The target is a phospholipase D from Burkholderiales, or possibly one domain of that enzyme. Its binding site is a patch of helices and neighboring loops that mixes aromatic, small and charged side chains.

Target sequence: MTRKHLTSIGLALAVAFASAHAPAAQRVPLTGATVDVYFAPQDEIGPPVADLIRSAKRRVWVAGYYFTHAEVGKALREAKGRGIDVRVVLDSSQFRDAQYSGATYLLNAGVPVWMNDRHAVMHHKFIVVDDDRTAFGSANFTKAAMGGRKVDPAKSNAENFNIFFGVPALTKQYADEFGRLAAESVLQRDRS

The starting design is a 63-residue minibinder: NRARTQRFLDEAKRNRARIARRLQRVLAAGDNSRGTRQLITTLEQILGMKSFMVSHYQAELRK

In silico complex, binder last:
């Protein structure tokens, strides 16, 4: 290759890398928005999350790590039965031994579930509902994480969880992240 | 489809039994380390989910 070819290739690569370094932070204004804030175990997270899922008119997209919470699973199955676009991405640990996960319940109901094995841990815990509701925090979708006054303190986690209402720009950011996660993940076979 | 629901019920029962046996072995070992306590909590949560699945499919078959 001549010096001109190397210079041209180098410039093209520099431009491509500069484009790949777009700003990491994306500021989302919250004018007119509300957020419901939960701290487990003193707050119970499961029922408001199930209610959020039940409120869906178009889609419910979930990214999670551990998923064993029966009422959240039931709400997702019911939403699927109503024709809602229900999608779930879970960390690969939930598929190492499928008998140990709640993913089987969703797959049996025809919910598309992706396995993500592209990271040391895919550790997201978030929910996208329609175009304007976004929920996330530290709590896995488990009884131990989602709290309540009846949970044995020795078997419960200290967690936070937040449900944002009326922030379409935030919901778009999380929907885009869900799409990125699903694209690098493996869709699991329908068990029906 | 009743046959499909029966398969799911039978699978959930087998999985519940496997998880219950594993939990009993871990409890019988008597290890109080933090890692073992976390494992016990995880197995109890999985057992709860499989028990829910058994009840769910049993109810579907009674309809």
């Amino acid at each position: 290759m001549t010096r001109k070819h190397l210079t041209s290739i180098g410039l093209a690569l520099a431009v491509a890398f500069a484009s790949a370094h777009a700003p990491a932070a994306q500021r989302v204004p919250l004018t007119g928005a509300t957020v419901d804030v939960y701290f487990a175990p003193q707050d119970e997270i499961g029922p408001p999350v199930a209610d959020l899922i039940r409120s869906a008119k178009r889609r419910v997209w979930v990214a999670g790590y551990y998923f064993t919470h029966a009422e959240v699973g039931k709400a997702l199955r019911e939403a699927k039965g109503r024709g809602i676009d229900v999608r779930v991405v879970l960390d690969s640990s939930q598929f190492r031994d499928a008998q140990y996960s709640g993913a089987t319940y969703l797959l049996n109901a025809g919910v598309p579930v992706w396995m993500n094995d592209r990271h040391a841990v895919m550790h997201h815990k978030f929910i996208v509902v329609d175009d304007d509701r976004t929920a996330f925090g530290s709590a896995n979708f488990t009884k131990a994480a989602m709290g309540g006054r009846k949970v044995d303190p020795a078997k419960s986690n200290a967690e936070n969880f937040n449900i944002f209402f009326g922030v379409p720009a935030l919901t778009k950011q999380y929907a885009d992240e869900f799409g990125r996660l699903a694209a690098e993940s493996v869709l699991q076979r329908d068990r029906s | 489809n009743r046959a499909r629901t029966q398969r799911f019920l039978d699978e959930a029962k087998r999985n519940r039994a496997r998880i219950a046996r594993r939990l009993q072995r871990v409890l019988a070992a008597g290890d109080n380390s933090r890692g073992t306590r976390q494992l016990i909590t995880t197995l109890e949560q999985i057992l709860g989910m499989k028990s829910f699945m058994v009840s769910h499919y049993q109810a579907e078959l009674r309809k």

The binder's second helix lays M49, F52 and M53 against target Y105, while its first helix reaches target N108 and R191. All structures and binding effects here are computed estimates that only experiments could confirm. Each mutant is built on the current lead, the best design so far, and compared with it.

Before we order a mutant with N15D and Y57F, do these edits hurt binding? Yes, predicted binding suffers badly, and no reliable bound pose emerges. In the starting design, binder N15 rests against target Q99, and binder Y57 hydrogen-bonds to target N108. Aspartate adds a charge at the first spot, and phenylalanine lacks the hydroxyl at the second. Either change could be responsible.

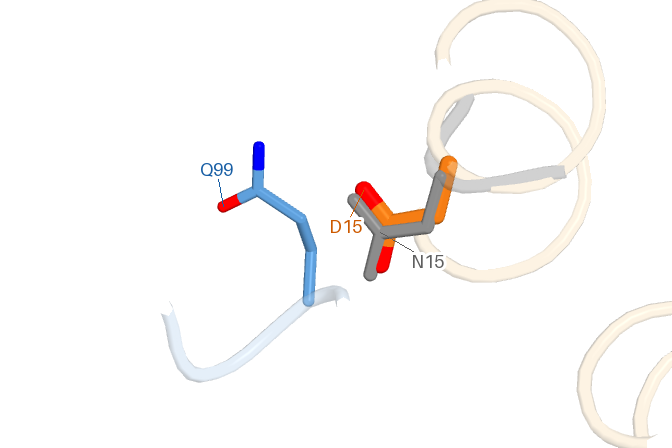
N15D near target Q99, with the mutant laid onto the earlier pose; in the close-ups, old side chains are gray, new ones orange and target residues blue. Here and below, any dashes link polar atoms that lie close in one sampled model; only those that persist from model to model count as bonds in the text.

Would a mutant with N1D and R14A outcompete the current lead? Yes, it is predicted to. Neither binder position holds a steady contact with the target before or after, although binder F8 now also leans on target R191. The edits make the binder less positive, and alanine suits a helix, but the contacts offer no clear explanation. Both edits are carried forward.

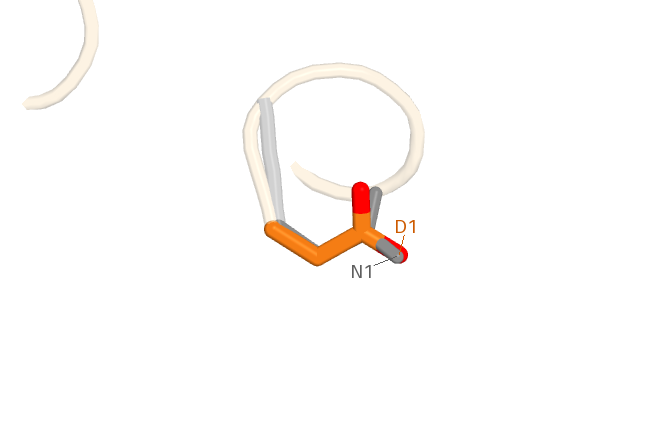
N1D, with no target residue close enough to be drawn.

Can we check whether F8I gives the target a stronger partner? The prediction is a weaker one. Binder F8, on the first helix, lies against target N108 and R191, whereas isoleucine keeps only N108. A flat ring may cover this surface better than a shorter, branched side chain, so F8 stays.

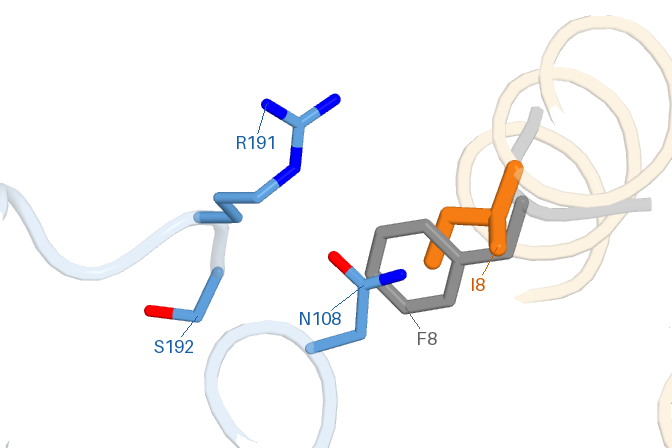
F8I with target N108, R191 and S192.

Is binding impaired by R22M with Q45N? Yes, severely in the prediction, which finds no dependable pose. In the current lead, binder R22 lies against target Y100 and hydrogen-bonds to it. Binder Q45 bonds to the backbone of target K143 and touches A144. Methionine lacks arginine's hydrogen-bond donors, and asparagine may be too short to reach that backbone, but their effects cannot be separated.

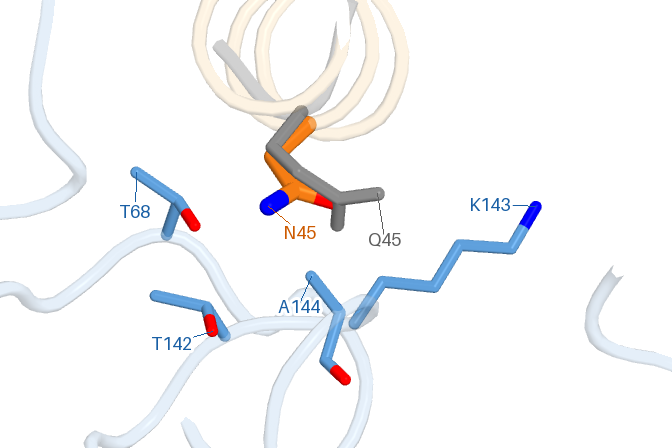
Q45N with target T68, T142, K143 and A144.

Suppose a colleague thinks the Q45E mutant binds more poorly than the current lead: is that so? No, it is predicted to bind more strongly. Binder Q45 hydrogen-bonds to the backbone of target K143. Glutamate keeps that bond, adds bonds to target T68 and the A144 backbone, and nestles against T142 and K143. It has glutamine's reach, and its carboxylate probably suits a niche lined with hydroxyl and backbone NH groups. Elsewhere, binder L39 meets target F95, while binder M49 leaves target G102. Q45E joins the current lead.

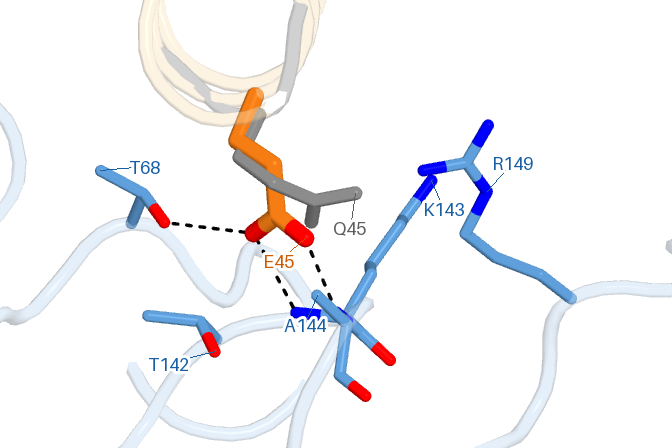
Q45E with target T68, T142, K143, A144 and R149.

Before K13L, R16Q and K50Y go on the order sheet together, do they harm binding? No, they are predicted to help. Binder positions 13 and 16 make no lasting target contact in either form. At binder position 50, lysine rests against target S101, while tyrosine keeps that contact, covers target D97 and hydrogen-bonds to it. Binder M49 also regains target G102. The tyrosine's ring and hydroxyl are a plausible source of the gain, though nothing isolates them. All three edits are kept.

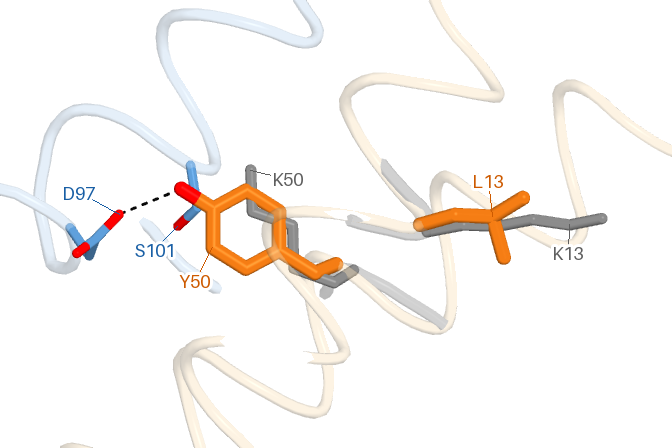
K50Y and K13L, with target D97 and S101.

Would R22V with T41N beat the current lead for the target? Probably not, as they look evenly matched in the prediction. Binder R22, which by now rests on target F95, loses that contact as valine. Binder T41 only grazes target A144 and K155, whereas asparagine settles against K155. A loss and a gain may cancel, or both may matter little. Neither edit is adopted.

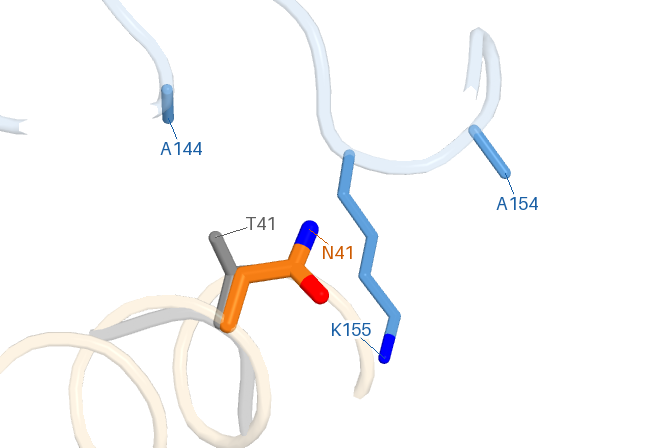
T41N with target A144, A154 and K155.

Could F8E offer the target a stronger partner? No, a weaker one is predicted. Glutamate touches target N108 just as binder F8 does, but it forms no salt bridge with nearby target R191. Farther away, binder H56 loses its hydrogen bond to target R77. An opposite charge in the neighborhood does not guarantee a pairing, and the ring's broad surface may be worth more.

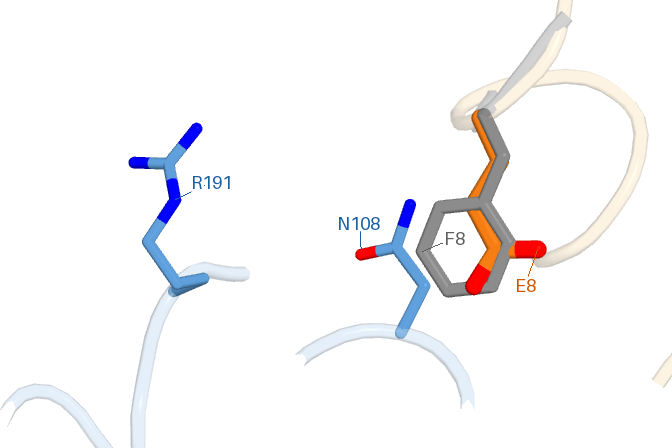
F8E with target N108 and R191.

Does F8L impair binding? Yes, the predicted loss is large. Leucine still sits against target N108, and binder R4 even gains a hydrogen bond to that residue's backbone, so the contacts do not explain the drop. With isoleucine and glutamate also falling short, binder position 8 seems to need the aromatic shape itself, beyond simple hydrophobicity.

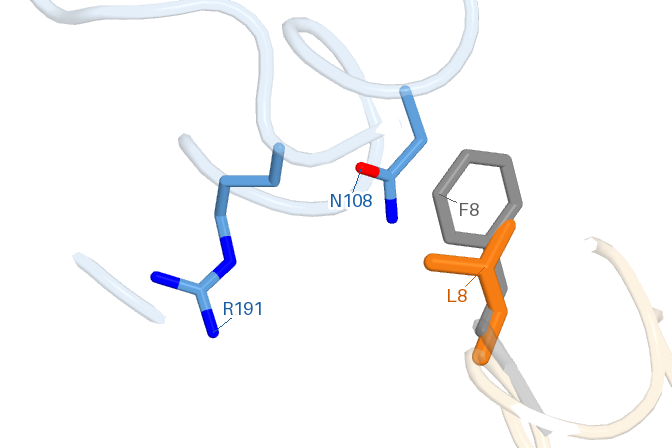
F8L with target N108 and R191.

Would our colleague be right that F8L combined with T42M binds more poorly than the current lead? Yes, far more poorly by prediction. Binder L8 again keeps target N108. Binder T42 sits against target F95, but the longer methionine leaves it and merely brushes Y66. Binder R18, I19 and I46 all lose target D97, while binder R4 gains bonds to target N108 and D190, and I46 meets target Q99. Since F8L alone already costs so much, the share due to T42M is unclear.

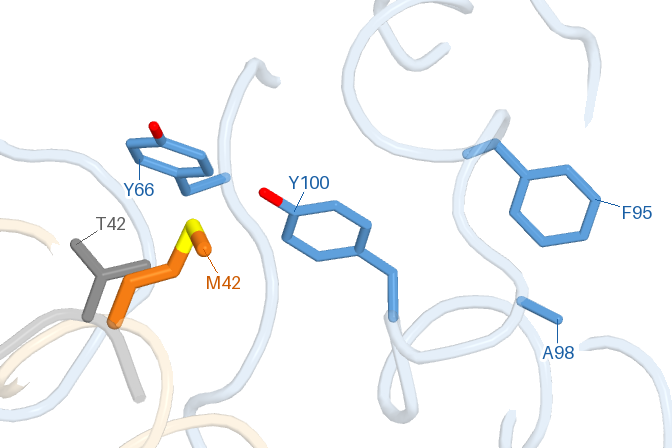
T42M with target Y66, F95, A98 and Y100.

Before we order R7N, E45R and Y50L in one mutant, will binding suffer? Yes, heavily according to the prediction, and no convincing pose is found. Binder R7 has no steady target contact to lose. At binder position 45, however, arginine brings a long, positive donor to the niche by target T68, K143 and A144, where glutamate accepts hydrogen bonds. Leucine at binder position 50 cannot bond to target D97. Both are plausible causes, though neither is tested alone.

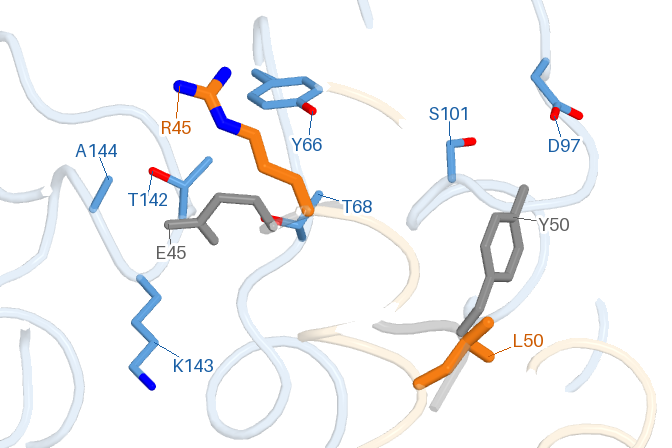
E45R and Y50L with target Y66, T68, D97, S101, T142, K143 and A144.

Would the R22K mutant outcompete the current lead? No, it is expected to lose. Lysine keeps the charge of binder R22 but gives up its contact with target F95, and binder Y50 loses its hydrogen bond to target D97. Valine also gives up F95, yet breaks even alongside T41N, so the disturbance at D97 may be the more telling change.

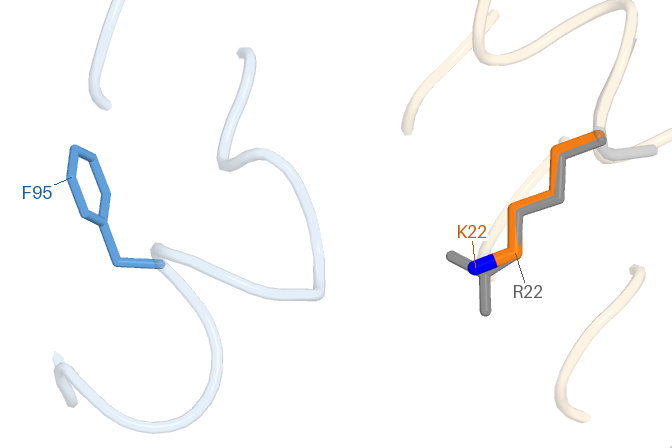
R22K with target F95.

Shall we check whether R18N with Y57N makes a stronger partner for the target? It makes a much weaker one in the prediction, with no trustworthy pose. In the current lead, binder R18 forms a salt bridge with target D97, and binder Y57 hydrogen-bonds to target N108. Asparagine is neutral and shorter than either, so it probably replaces neither link. Both mutants that alter Y57 fare badly, but each carries another edit.

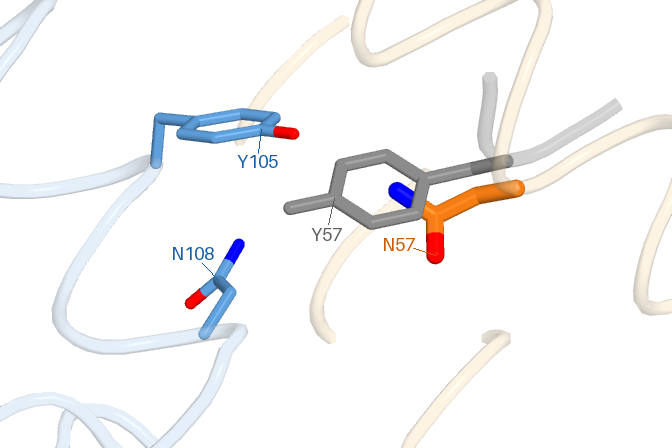
Y57N with target Y105 and N108.

Is binding impaired by E11V with E44F? Yes, it is predicted to weaken. Binder E11 forms a salt bridge with target R191, and binder E44 with target K155. Neither hydrophobic replacement finds a steady contact, and the bond from binder H56 to target R77 also disappears. These positive loop residues appear to favor acidic partners, though the cost cannot be divided between the edits.

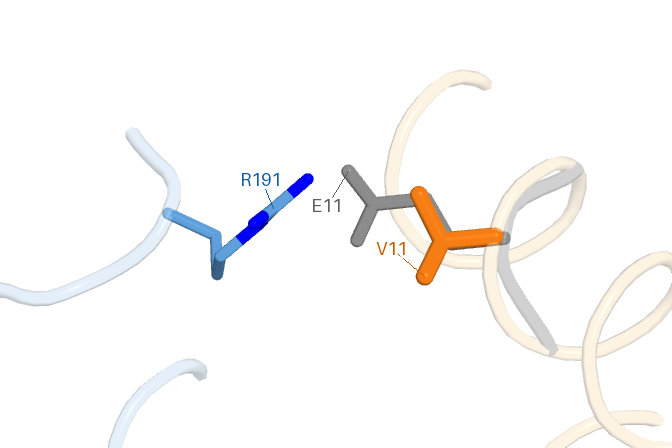
E11V with target R191.

Is it true, as a colleague might think, that R22H with F52Y binds more poorly than the current lead? Yes, the prediction agrees. Tyrosine at binder position 52 keeps phenylalanine's contacts with target A70 and Y105 and adds a hydrogen bond to Y105. Histidine at binder position 22 leaves target F95 to bond with Y100. Binder N15, R18 and I19 pick up target Q99 or Y100, while binder I19 and I46 lose target D97, and I46 loses A98 too. The new hydrogen bonds may not repay that lost packing.

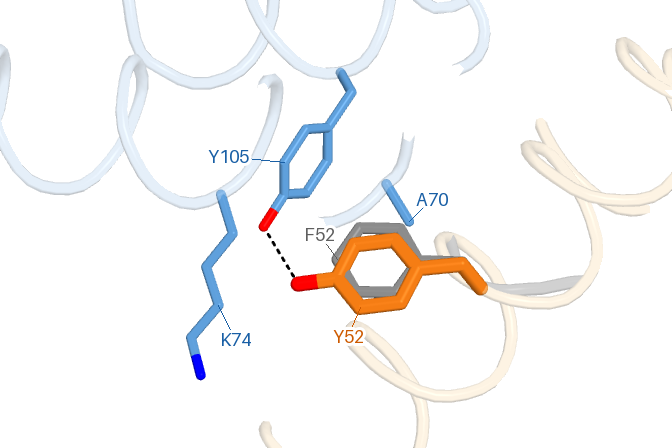
F52Y with target A70, K74 and Y105.

Before ordering I19T, R22Q and Y50K together, should we expect them to hurt binding? Yes, predicted binding falls sharply. Binder T19 loses isoleucine's contact with target D97, and binder Q22 loses arginine's with target F95. Binder K50 keeps target S101 but, despite its positive charge, does not replace tyrosine's bond to D97. The salt bridge from binder R18 to D97 goes as well. The combined loss around this aspartate probably matters, although no single edit can be blamed.

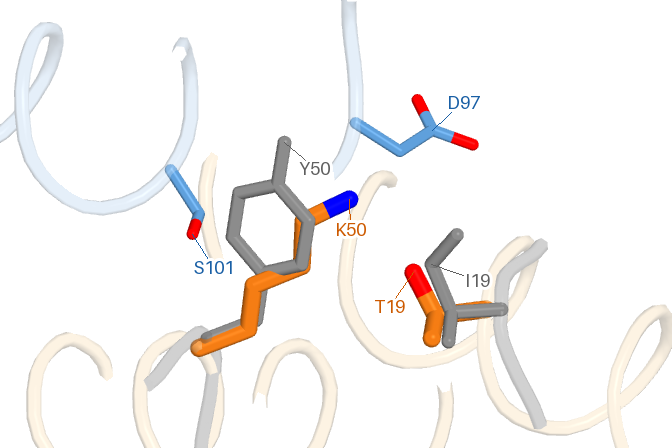
Y50K and I19T with target D97 and S101.

Would a mutant with I19V and E45Y outcompete the current lead? No, it is predicted to lose by a wide margin, and it has no well-defined pose. Valine shortens the binder side chain that rests on target D97. Tyrosine puts a bulky, neutral ring where binder E45 bonds to target T68 and the K143 and A144 backbone. A poor fit in that niche is plausible, but I19V may contribute.

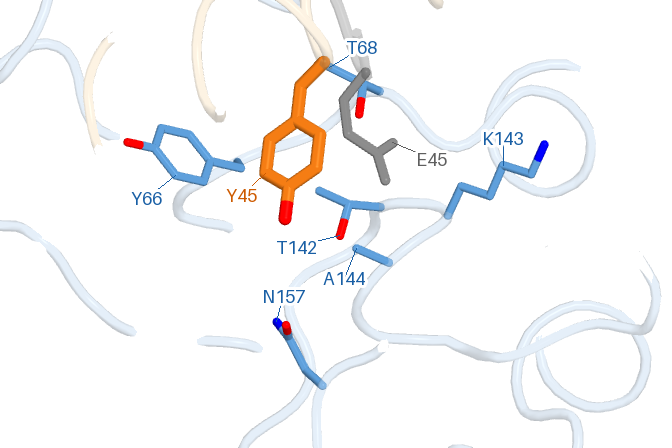
E45Y with target Y66, T68, T142, K143, A144 and N157.

The best design overall carries N1D, K13L, R14A, R16Q, Q45E and K50Y. It is predicted to bind far better than the starting design, with a confidently modelled interface.

Final sequence: DRARTQRFLDEALANQARIARRLQRVLAAGDNSRGTRQLITTLEEILGMYSFMVSHYQAELRK

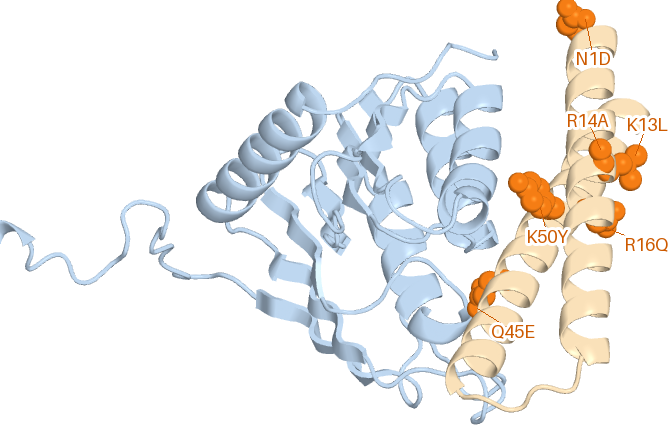
The whole final complex, with the target pale blue, the binder pale orange and side chains that differ from the start as orange spheres.

For this target, the predictions most clearly favor glutamate at binder position 45, hydrogen-bonding to target T68 and the K143 and A144 backbone, and phenylalanine at binder position 8, against target N108. They also favor surrounding target D97 with a tyrosine at binder position 50, a salt-bridging arginine at 18 and hydrophobic side chains at 19 and 46, though that evidence comes mostly from combined edits.

Binder M49, F52, M53 and H56 cover target Y105, a patch these mutants scarcely probe. Around it, the favored design keeps binder Y57 bonded to target N108, binder R22, L39 and T42 against target F95, and glutamates at binder positions 11, 44 and 60 facing target R191, K155 and R77.

The predictions argue against aliphatic or acidic side chains at binder position 8 and lysine at 22. More tentatively, they argue against shorter, bulkier or positive side chains at 45, replacing Y57, making positions 11 and 44 hydrophobic, and any edit that loosens the binder's hold on target D97.